A binder for this site on a Streptomyces acylphosphatase has to meet polar and nonpolar demands within a small area. A short loop presents backbone groups that need hydrogen-bond partners, with an exposed phenylalanine ring and a positively charged arginine close by. The binder is a helical miniprotein of 79 residues. Every structure and binding outcome described here comes from prediction, and none from measurement.

Target sequence: MYRKRVIVSGAVQGVFFRDTCRATAAAQGVHGWVRNLPDSSVEAVFEGETGAVEQLVDWAHEGPPTAGVEHVEVYGEEPEGLDGFEIRETPPSGLSSDPSSGPPPGPDSAPLSGPQSGPPPGPSSAPPPDQDVPGASGGPSGP

Starting binder sequence: GLSRKQKIKLALKLFDTGSQYEYSPRFAREWLRIRARFFPGVKSNSYEAVLARVMKMSDKELEEAIRALMRFRRKVRAA

Co-folded model of the target and the binder:
């Protein structure tokens, strides 16, 4: 069991990062959660098999096609035995009301290379008719 | 004055942000009304599903959708 926390900066909110992250994690059997933070970043925790977790960390450096990822901070953590992958609400600014949140002290794992390449939101890429995304998110009436 | 492309990007941004309230006891009903009116038949929150619908809207529908989504966002922020 392997666990990583990432903090993703850039044009990463309002770009379907959280839903794409959940779908990607579910497809690879990775547990954890993802949320928007008040400072415009995205925070995620990935827990599972080492190779699958590393694939999610790599994906976070790119994000969905609509994102412009500028920086990814990666932290190693002790697994807690999470089951499933969920989207969490944004915490209030300046409050630590979420018991599973909080940045770890300093990074203790090797950084990944070249995280600058988000797909640009250019005119020809905005309507990607050819993107083969399965409807892996369950029934929308489930909320 | 936004261009059509800018309106599409704004609608997508507002949808993604608003969709986090699907499970909110206080706001889910209002969110579902917006989905039913402007996003009929869109069953997932994936980028591709939402984009496909937004691309089919006329400029007038798109402006109406943006206005509704922005009103929802203001109501949520005021609560």
């Amino acid at each position: 069991m392997y666990r990583k926390r990432v903090i993703v900066s850039g044009a990463v909110q309002g770009v379907f990062f959280r839903d794409t992250c959940r779908a990607t994690a579910a497809a690879q059997g990775v547990h954890g959660w993802v949320r928007n933070l008040p400072d415009s970043s995205v925070e995620a925790v990935f827990e599972g098999e080492t190779g699958a977790v590393e694939q999610l960390v790599d994906w976070a450096h790119e994000g969905p096609p609509t994102a412009g990822v500028e920086h990814v901070e990666v932290y190693g953590e002790e697994p807690e035995g999470l089951d499933g992958f969920e989207i969490r609400e944004t915490p209030p600014s300046g409050l630590s009301s979420d018991p599973s949140s909080g940045p770890p002290p300093g990074p203790d794992s090797a950084p990944l290379s070249g995280p600058q390449s988000g797909p640009p939101p250019g005119p020809s890429s905005a309507p990607p008719p050819d993107q083969d995304v399965p409807g892996a998110s369950g029934g929308p009436s489930g909320p | 004055g936004l261009s059509r492309k800018q309106k599409i990007k704004l609608a997508l941004k507002l949808f993604d942000t608003g969709s986090q309230y699907e499970y909110s006891p206080r706001f889910a009903r209002e969110w579902l009304r917006i989905r039913a009116r402007f996003f009929p038949g869109v069953k997932s929150n994936s980028y591709e599903a939402v984009l496909a619908r937004v691309m089919k809207m006329s400029d007038k529908e798109l402006e109406e959708a943006i206005r509704a989504l922005m009103r929802f966002r203001r109501k949520v922020r005021a609560a």

In the starting model, binder D16, on helix 1, hydrogen-bonds to the backbone of target G14, V15 and F16. It also packs against G14 and F16 and engages target R18 through a salt bridge and a backbone hydrogen bond. Binder L12 and F15 on helix 1, with Y47 and V50 on helix 3, surround target F16. Binder Y47 also reaches target T66, and binder K13 rests against target G14. All mutations are in the binder, and each mutant is compared with the parent sequence, meaning the best design up to that point.

With D16Q and Y47F combined (D16→Q + Y47→F), computed binding goes down sharply. No reliable pose emerges. Glutamine removes the charge that pairs with target R18 and lengthens the side chain facing the loop, while phenylalanine removes the hydroxyl from the ring beside target F16 and T66. This mutant alone cannot separate the two effects.

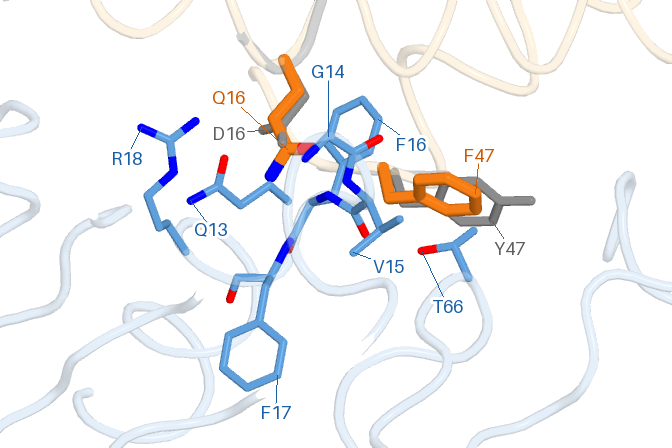
D16→Q + Y47→F laid onto the earlier pose, with old side chains in gray, new ones in orange and target residues, including G14, F16, R18 and T66, in blue. Throughout, dashed lines are the polar contacts of just the one model drawn; the text follows the consensus of the predictions, so the two can differ.

E22→L + E48→S is a much poorer predicted binder. Its position on the target is uncertain. In the parent, loop residue E22 has no stable target contact and E48, on helix 3, only grazes target V133. Two negative charges are removed, but these sparse contacts do not explain the loss.

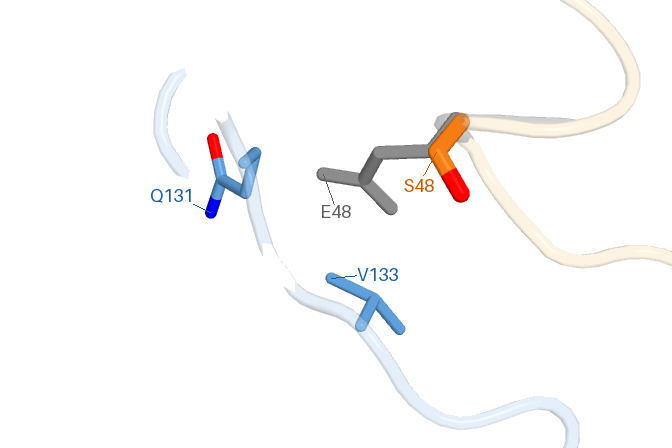
E48→S overlaid on the earlier pose, near target Q131 and V133.

The modelled interface improves with T17→H, which becomes the parent sequence. On helix 1, threonine lightly touches target G14 and R18, whereas histidine only brushes R18. The pose shifts, and binder S46 gains a backbone hydrogen bond to target D19. The benefit may therefore come from how the binder settles as a whole, since the imidazole itself makes little contact.

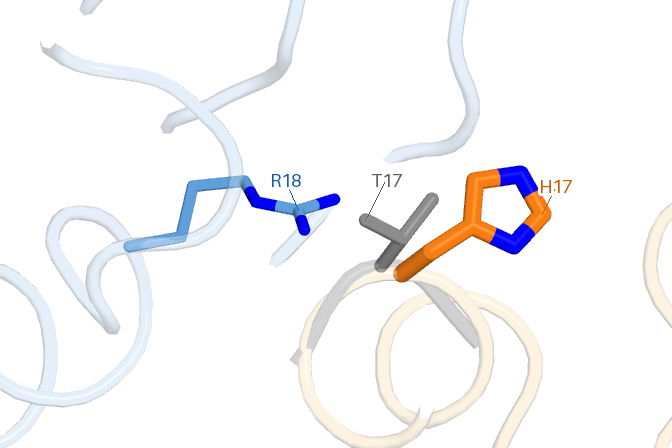
T17→H beside target R18, with the old binder placed on the new pose.

F15→E + Y47→A underperforms badly in silico. The prediction finds no dependable binding mode. Both original rings pack against target F16, and the mutations replace one with a carboxylate and the other with a methyl group. Loss of nonpolar cover for F16 is a likely cause, although neither mutation can be blamed individually.

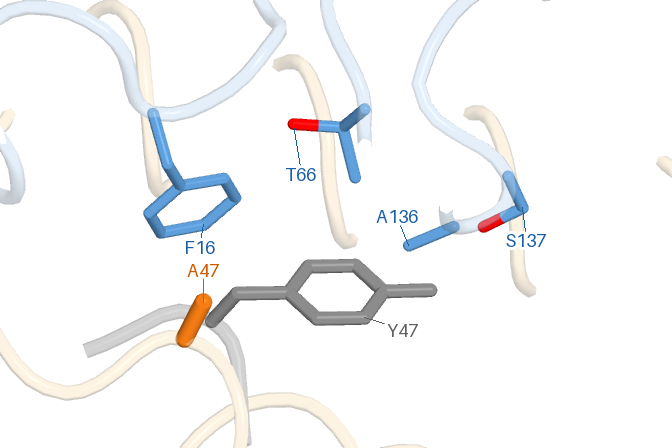
Y47→A overlaid on the earlier pose, with target F16, T66, A136 and S137.

L12→I is far inferior by the score. The leucine packs against target F16, whereas the isoleucine mutant cannot be placed with confidence. The two residues match in size and are both hydrophobic, so shape is the probable issue. Isoleucine branches at the β-carbon, which moves bulk toward the backbone and restricts the side chain's conformations in a helix.

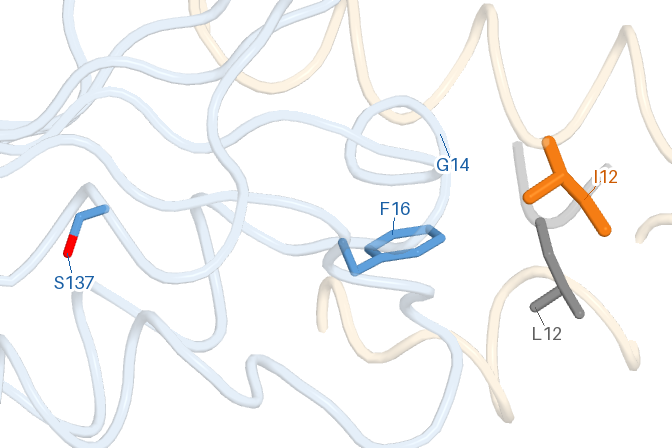
L12→I with target G14, F16 and S137.

Under D16→Q alone, the modelled interface deteriorates severely. There is no credible pose, so this mutation is enough to account for the earlier result with Y47→F, whose own effect remains unknown. A short carboxylate can accept hydrogen bonds from several loop NH groups while pairing with target R18. A longer, neutral amide presumably cannot reproduce that arrangement.

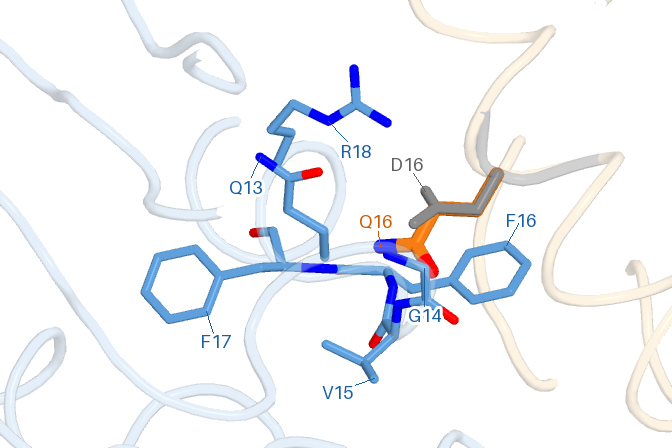
D16→Q laid onto the earlier pose, with target residues Q13 through R18.

Computed binding goes up substantially with A11→L + Q20→E, and both mutations are carried forward. Position 11 has no stable target contact with either side chain. At position 20, also on helix 1, glutamine hydrogen-bonds to target R18 and to the side chain and backbone of target T90. Glutamate keeps the T90 bonds, forms a salt bridge with R18 and adds packing against target E89. The pose shifts, bringing binder H17 against target G14. A second carboxylate at the arginine is a plausible source of the gain, but this pair does not isolate it.

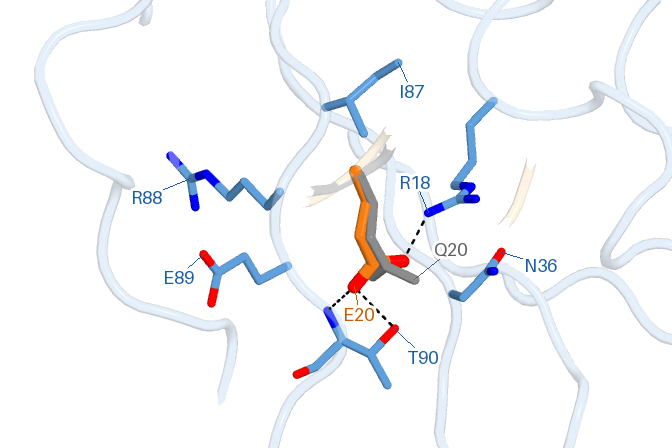
Q20→E among target R18, N36, E89 and T90, with the old binder placed on the new pose.

Y23→L + N45→G is a poorer predicted binder. Both positions lie in binder loops. Neither residue at 23 holds a target contact, and both residues at 45 only skim target F16 and D19. The mutant nevertheless adopts a different pose. Altered loop conformations could be responsible, but the contacts offer no direct explanation.

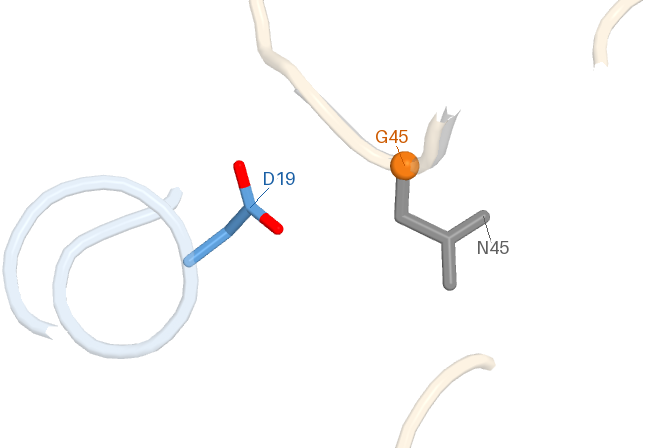
N45→G near target D19, with the old binder overlaid on the new pose.

For E22→N + E48→N, computed binding drops steeply. Neither position has a persistent target contact before or after mutation, although the pose moves. This is another unfavorable result from neutralizing the same two glutamates, which suggests a role in overall charge or in the binder's own structure.

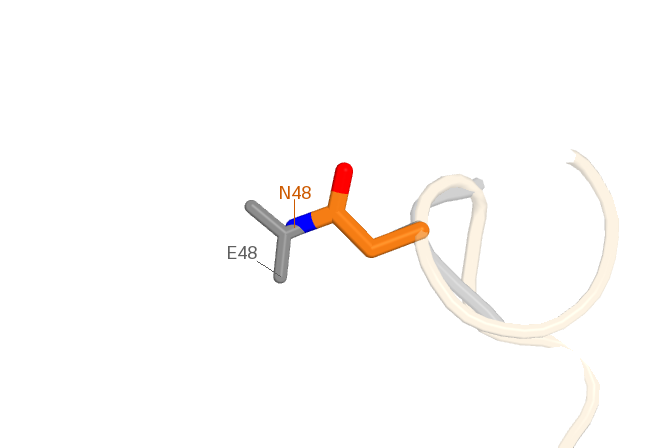
E48→N with the old binder laid onto the new pose and no target residue near enough to draw.

L32→R + L69→F outperforms the parent sequence in silico and replaces it. These positions, on helices 2 and 4, make no lasting contact with the target in either design. As the pose adjusts, binder E20 gains packing against target T90 and binder H17 loses its packing against target G14. The effect appears indirect and cannot be assigned to one mutation.

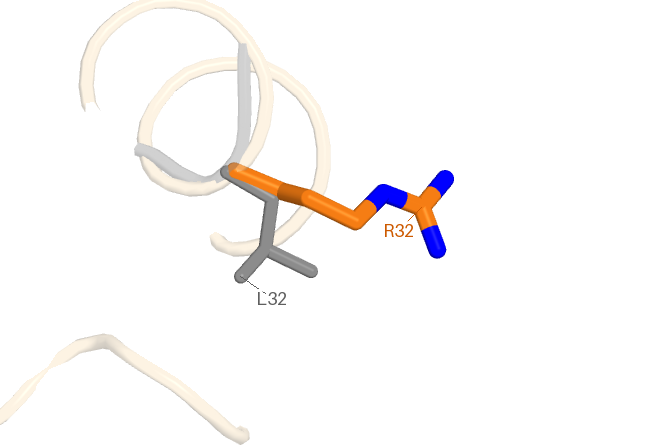
L32→R with the old binder placed on the new pose and no target residue within drawing range.

The single reversion E20→Q is markedly inferior by the score. Of the glutamate's interactions, only the hydrogen bond to the backbone of target T90 survives. The salt bridge to target R18, the other T90 hydrogen bond and the packing against target E89 and T90 all disappear, and in the shifted pose binder H17 no longer packs against target Q13. Because the two side chains are nearly the same shape, the result points to charge and supports a role for Q20→E in the earlier gain.

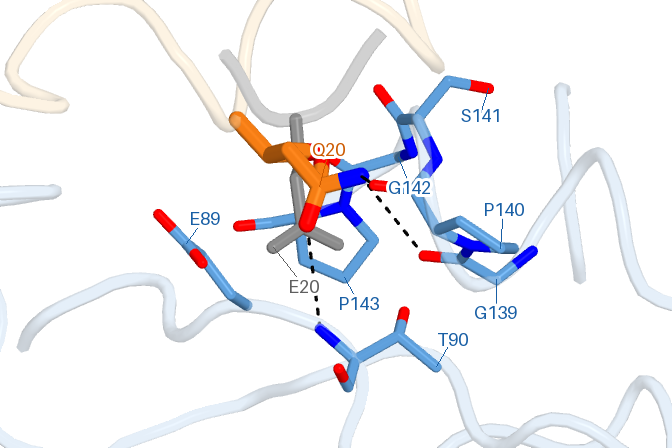
E20→Q with target E89, T90 and residues G139 through P143.

The modelled interface deteriorates greatly with N45→F + E48→R. Phenylalanine, like the asparagine it replaces, makes only glancing contact with target F16 and D19, and position 48 stays off the target. The pose shifts without any new packing from the added ring. Charge reversal at 48 may contribute, but the contacts leave the cause open.

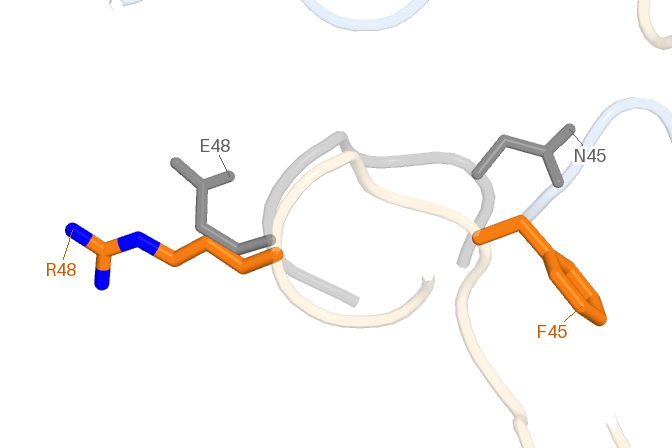
N45→F + E48→R with the old binder overlaid on the new pose and no target residue close enough to show.

E20→S + A52→I performs far worse than the parent in silico. It yields no trustworthy pose. Serine is uncharged and probably too short to span target R18 and T90 as glutamate does. A52, on helix 3, has no regular target contact in the parent, though a bulkier residue there could disturb the fold.

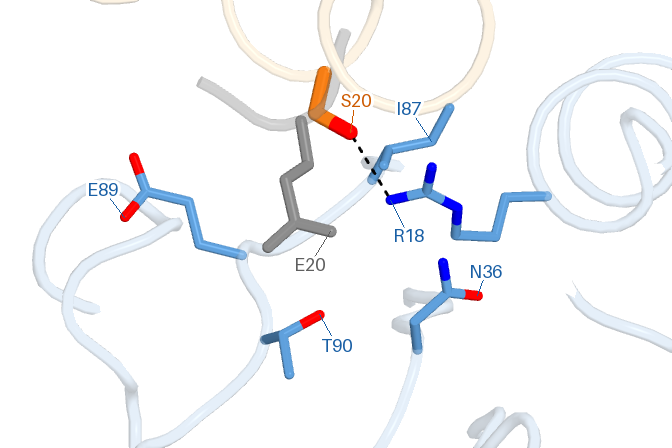
E20→S with target R18, N36, I87, E89 and T90.

With L12→V, computed binding goes down. Valine still packs against target F16, but the binder takes a different pose. Valine and isoleucine are both β-branched and both underperform leucine, consistent with a preference for leucine's shape. They are tested in different parents, so the sizes of their losses are not directly comparable.

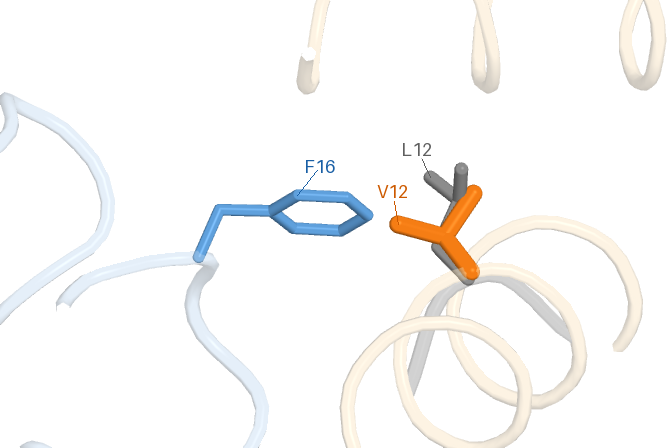
L12→V beside target F16, with the old binder laid onto the new pose.

Y23→L on its own gives a far poorer predicted binder. Position 23 again stays clear of the target, but its neighbors rearrange as the pose shifts. Binder Y21 gains a hydrogen bond to target R22 and packing against target I87, and binder E22 packs against target E89. Meanwhile binder E20 loses its packing against E89 and T90 and its hydrogen bond to the T90 backbone. The tyrosine may help hold this segment so that E20 is properly presented.

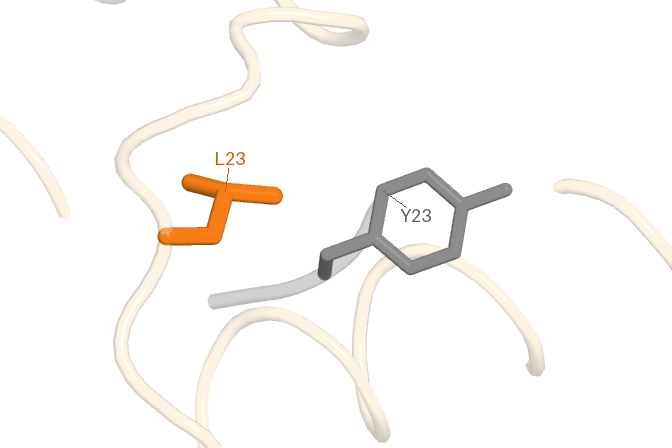
Y23→L with the old binder placed on the new pose and no target residue near enough to appear.

D16→K causes a large fall in computed binding. No well-defined pose remains. Lysine would put a long, positively charged hydrogen-bond donor where aspartate meets the loop backbone and target R18. Together with the glutamine result, this suggests that the site needs a compact anion.

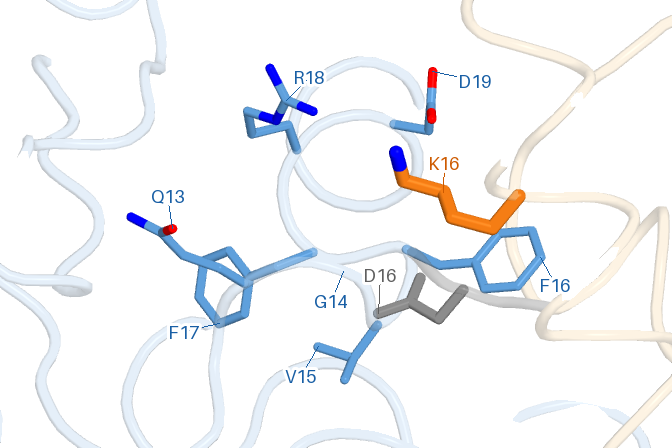
D16→K with target residues Q13 through D19.

E20→Y + S44→K is strongly inferior by the score. Tyrosine trades all of the glutamate's contacts for packing against target I87, while loop position 44 has no consistent target contact either way. The shifted pose also loses the salt bridge from binder D16 to target R18, along with binder H17's packing on target Q13 and binder Y21's on target E89. Both salt bridges to R18 are thus gone, which probably outweighs the new nonpolar contact.

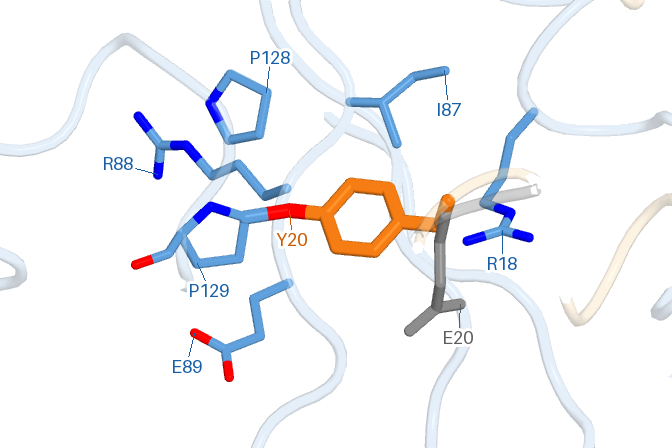
E20→Y near target R18, I87, R88 and E89, with the old binder overlaid on the new pose.

F15→I underperforms in silico. Isoleucine retains contact with target F16, but the pose shifts. A smaller, branched aliphatic group probably fits against the target's ring less well than a flat aromatic one.

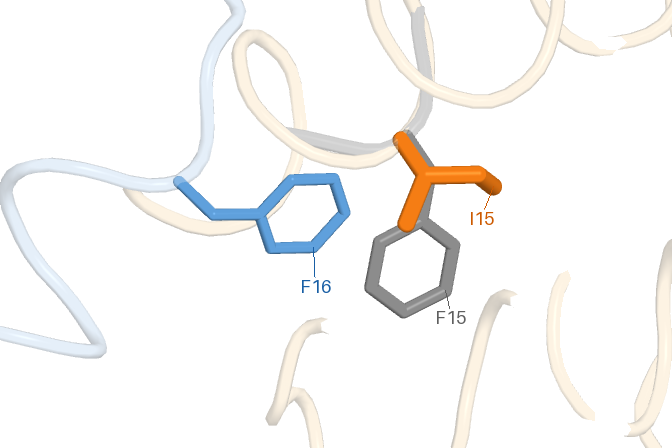
F15→I beside target F16, with the old binder placed on the new pose.

The best design overall carries A11→L + T17→H + Q20→E + L32→R + L69→F. It is a far better predicted binder than the starting sequence, and its interface is modelled with confidence.

Final binder sequence: GLSRKQKIKLLLKLFDHGSEYEYSPRFAREWRRIRARFFPGVKSNSYEAVLARVMKMSDKELEEAIRAFMRFRRKVRAA

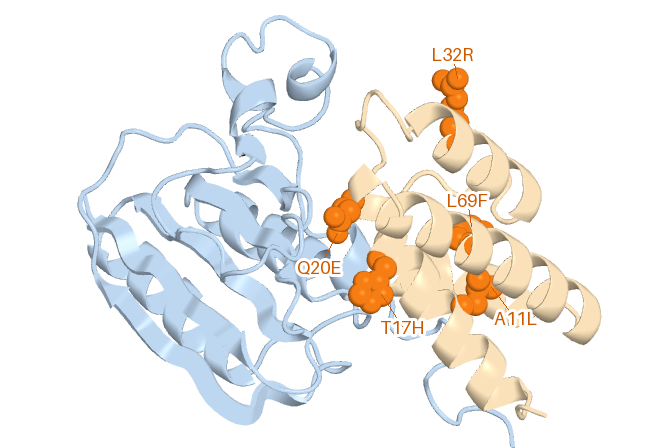
The final complex, with the target in pale blue, the binder in pale orange and side chains that differ from the start as orange spheres.

For this target, the predictions favor two carboxylates on helix 1 beside a nonpolar cluster. Binder position 16 calls for aspartate, which meets the backbone of target G14, V15 and F16 and pairs with R18. Position 20 calls for glutamate, which links target R18 to T90. Around target F16, the models prefer leucine at 12 and phenylalanine at 15. Binder Y47 and V50 complete that cluster, although Y47 is never changed alone and V50 is untested. At the rim, binder K13, H17 and Y21 pack against target G14, Q13 and E89, respectively.

The predictions disfavor neutral or positive replacements for the two carboxylates, β-branched residues at 12 and 15, and leucine in place of Y23. Binder E22 and E48 are also worth keeping, with the caveat that they are only tested in double mutants. Positions with no direct target contact can move computed binding in either direction, so changes there should be checked for their effect on the contacts made by binder D16 and E20.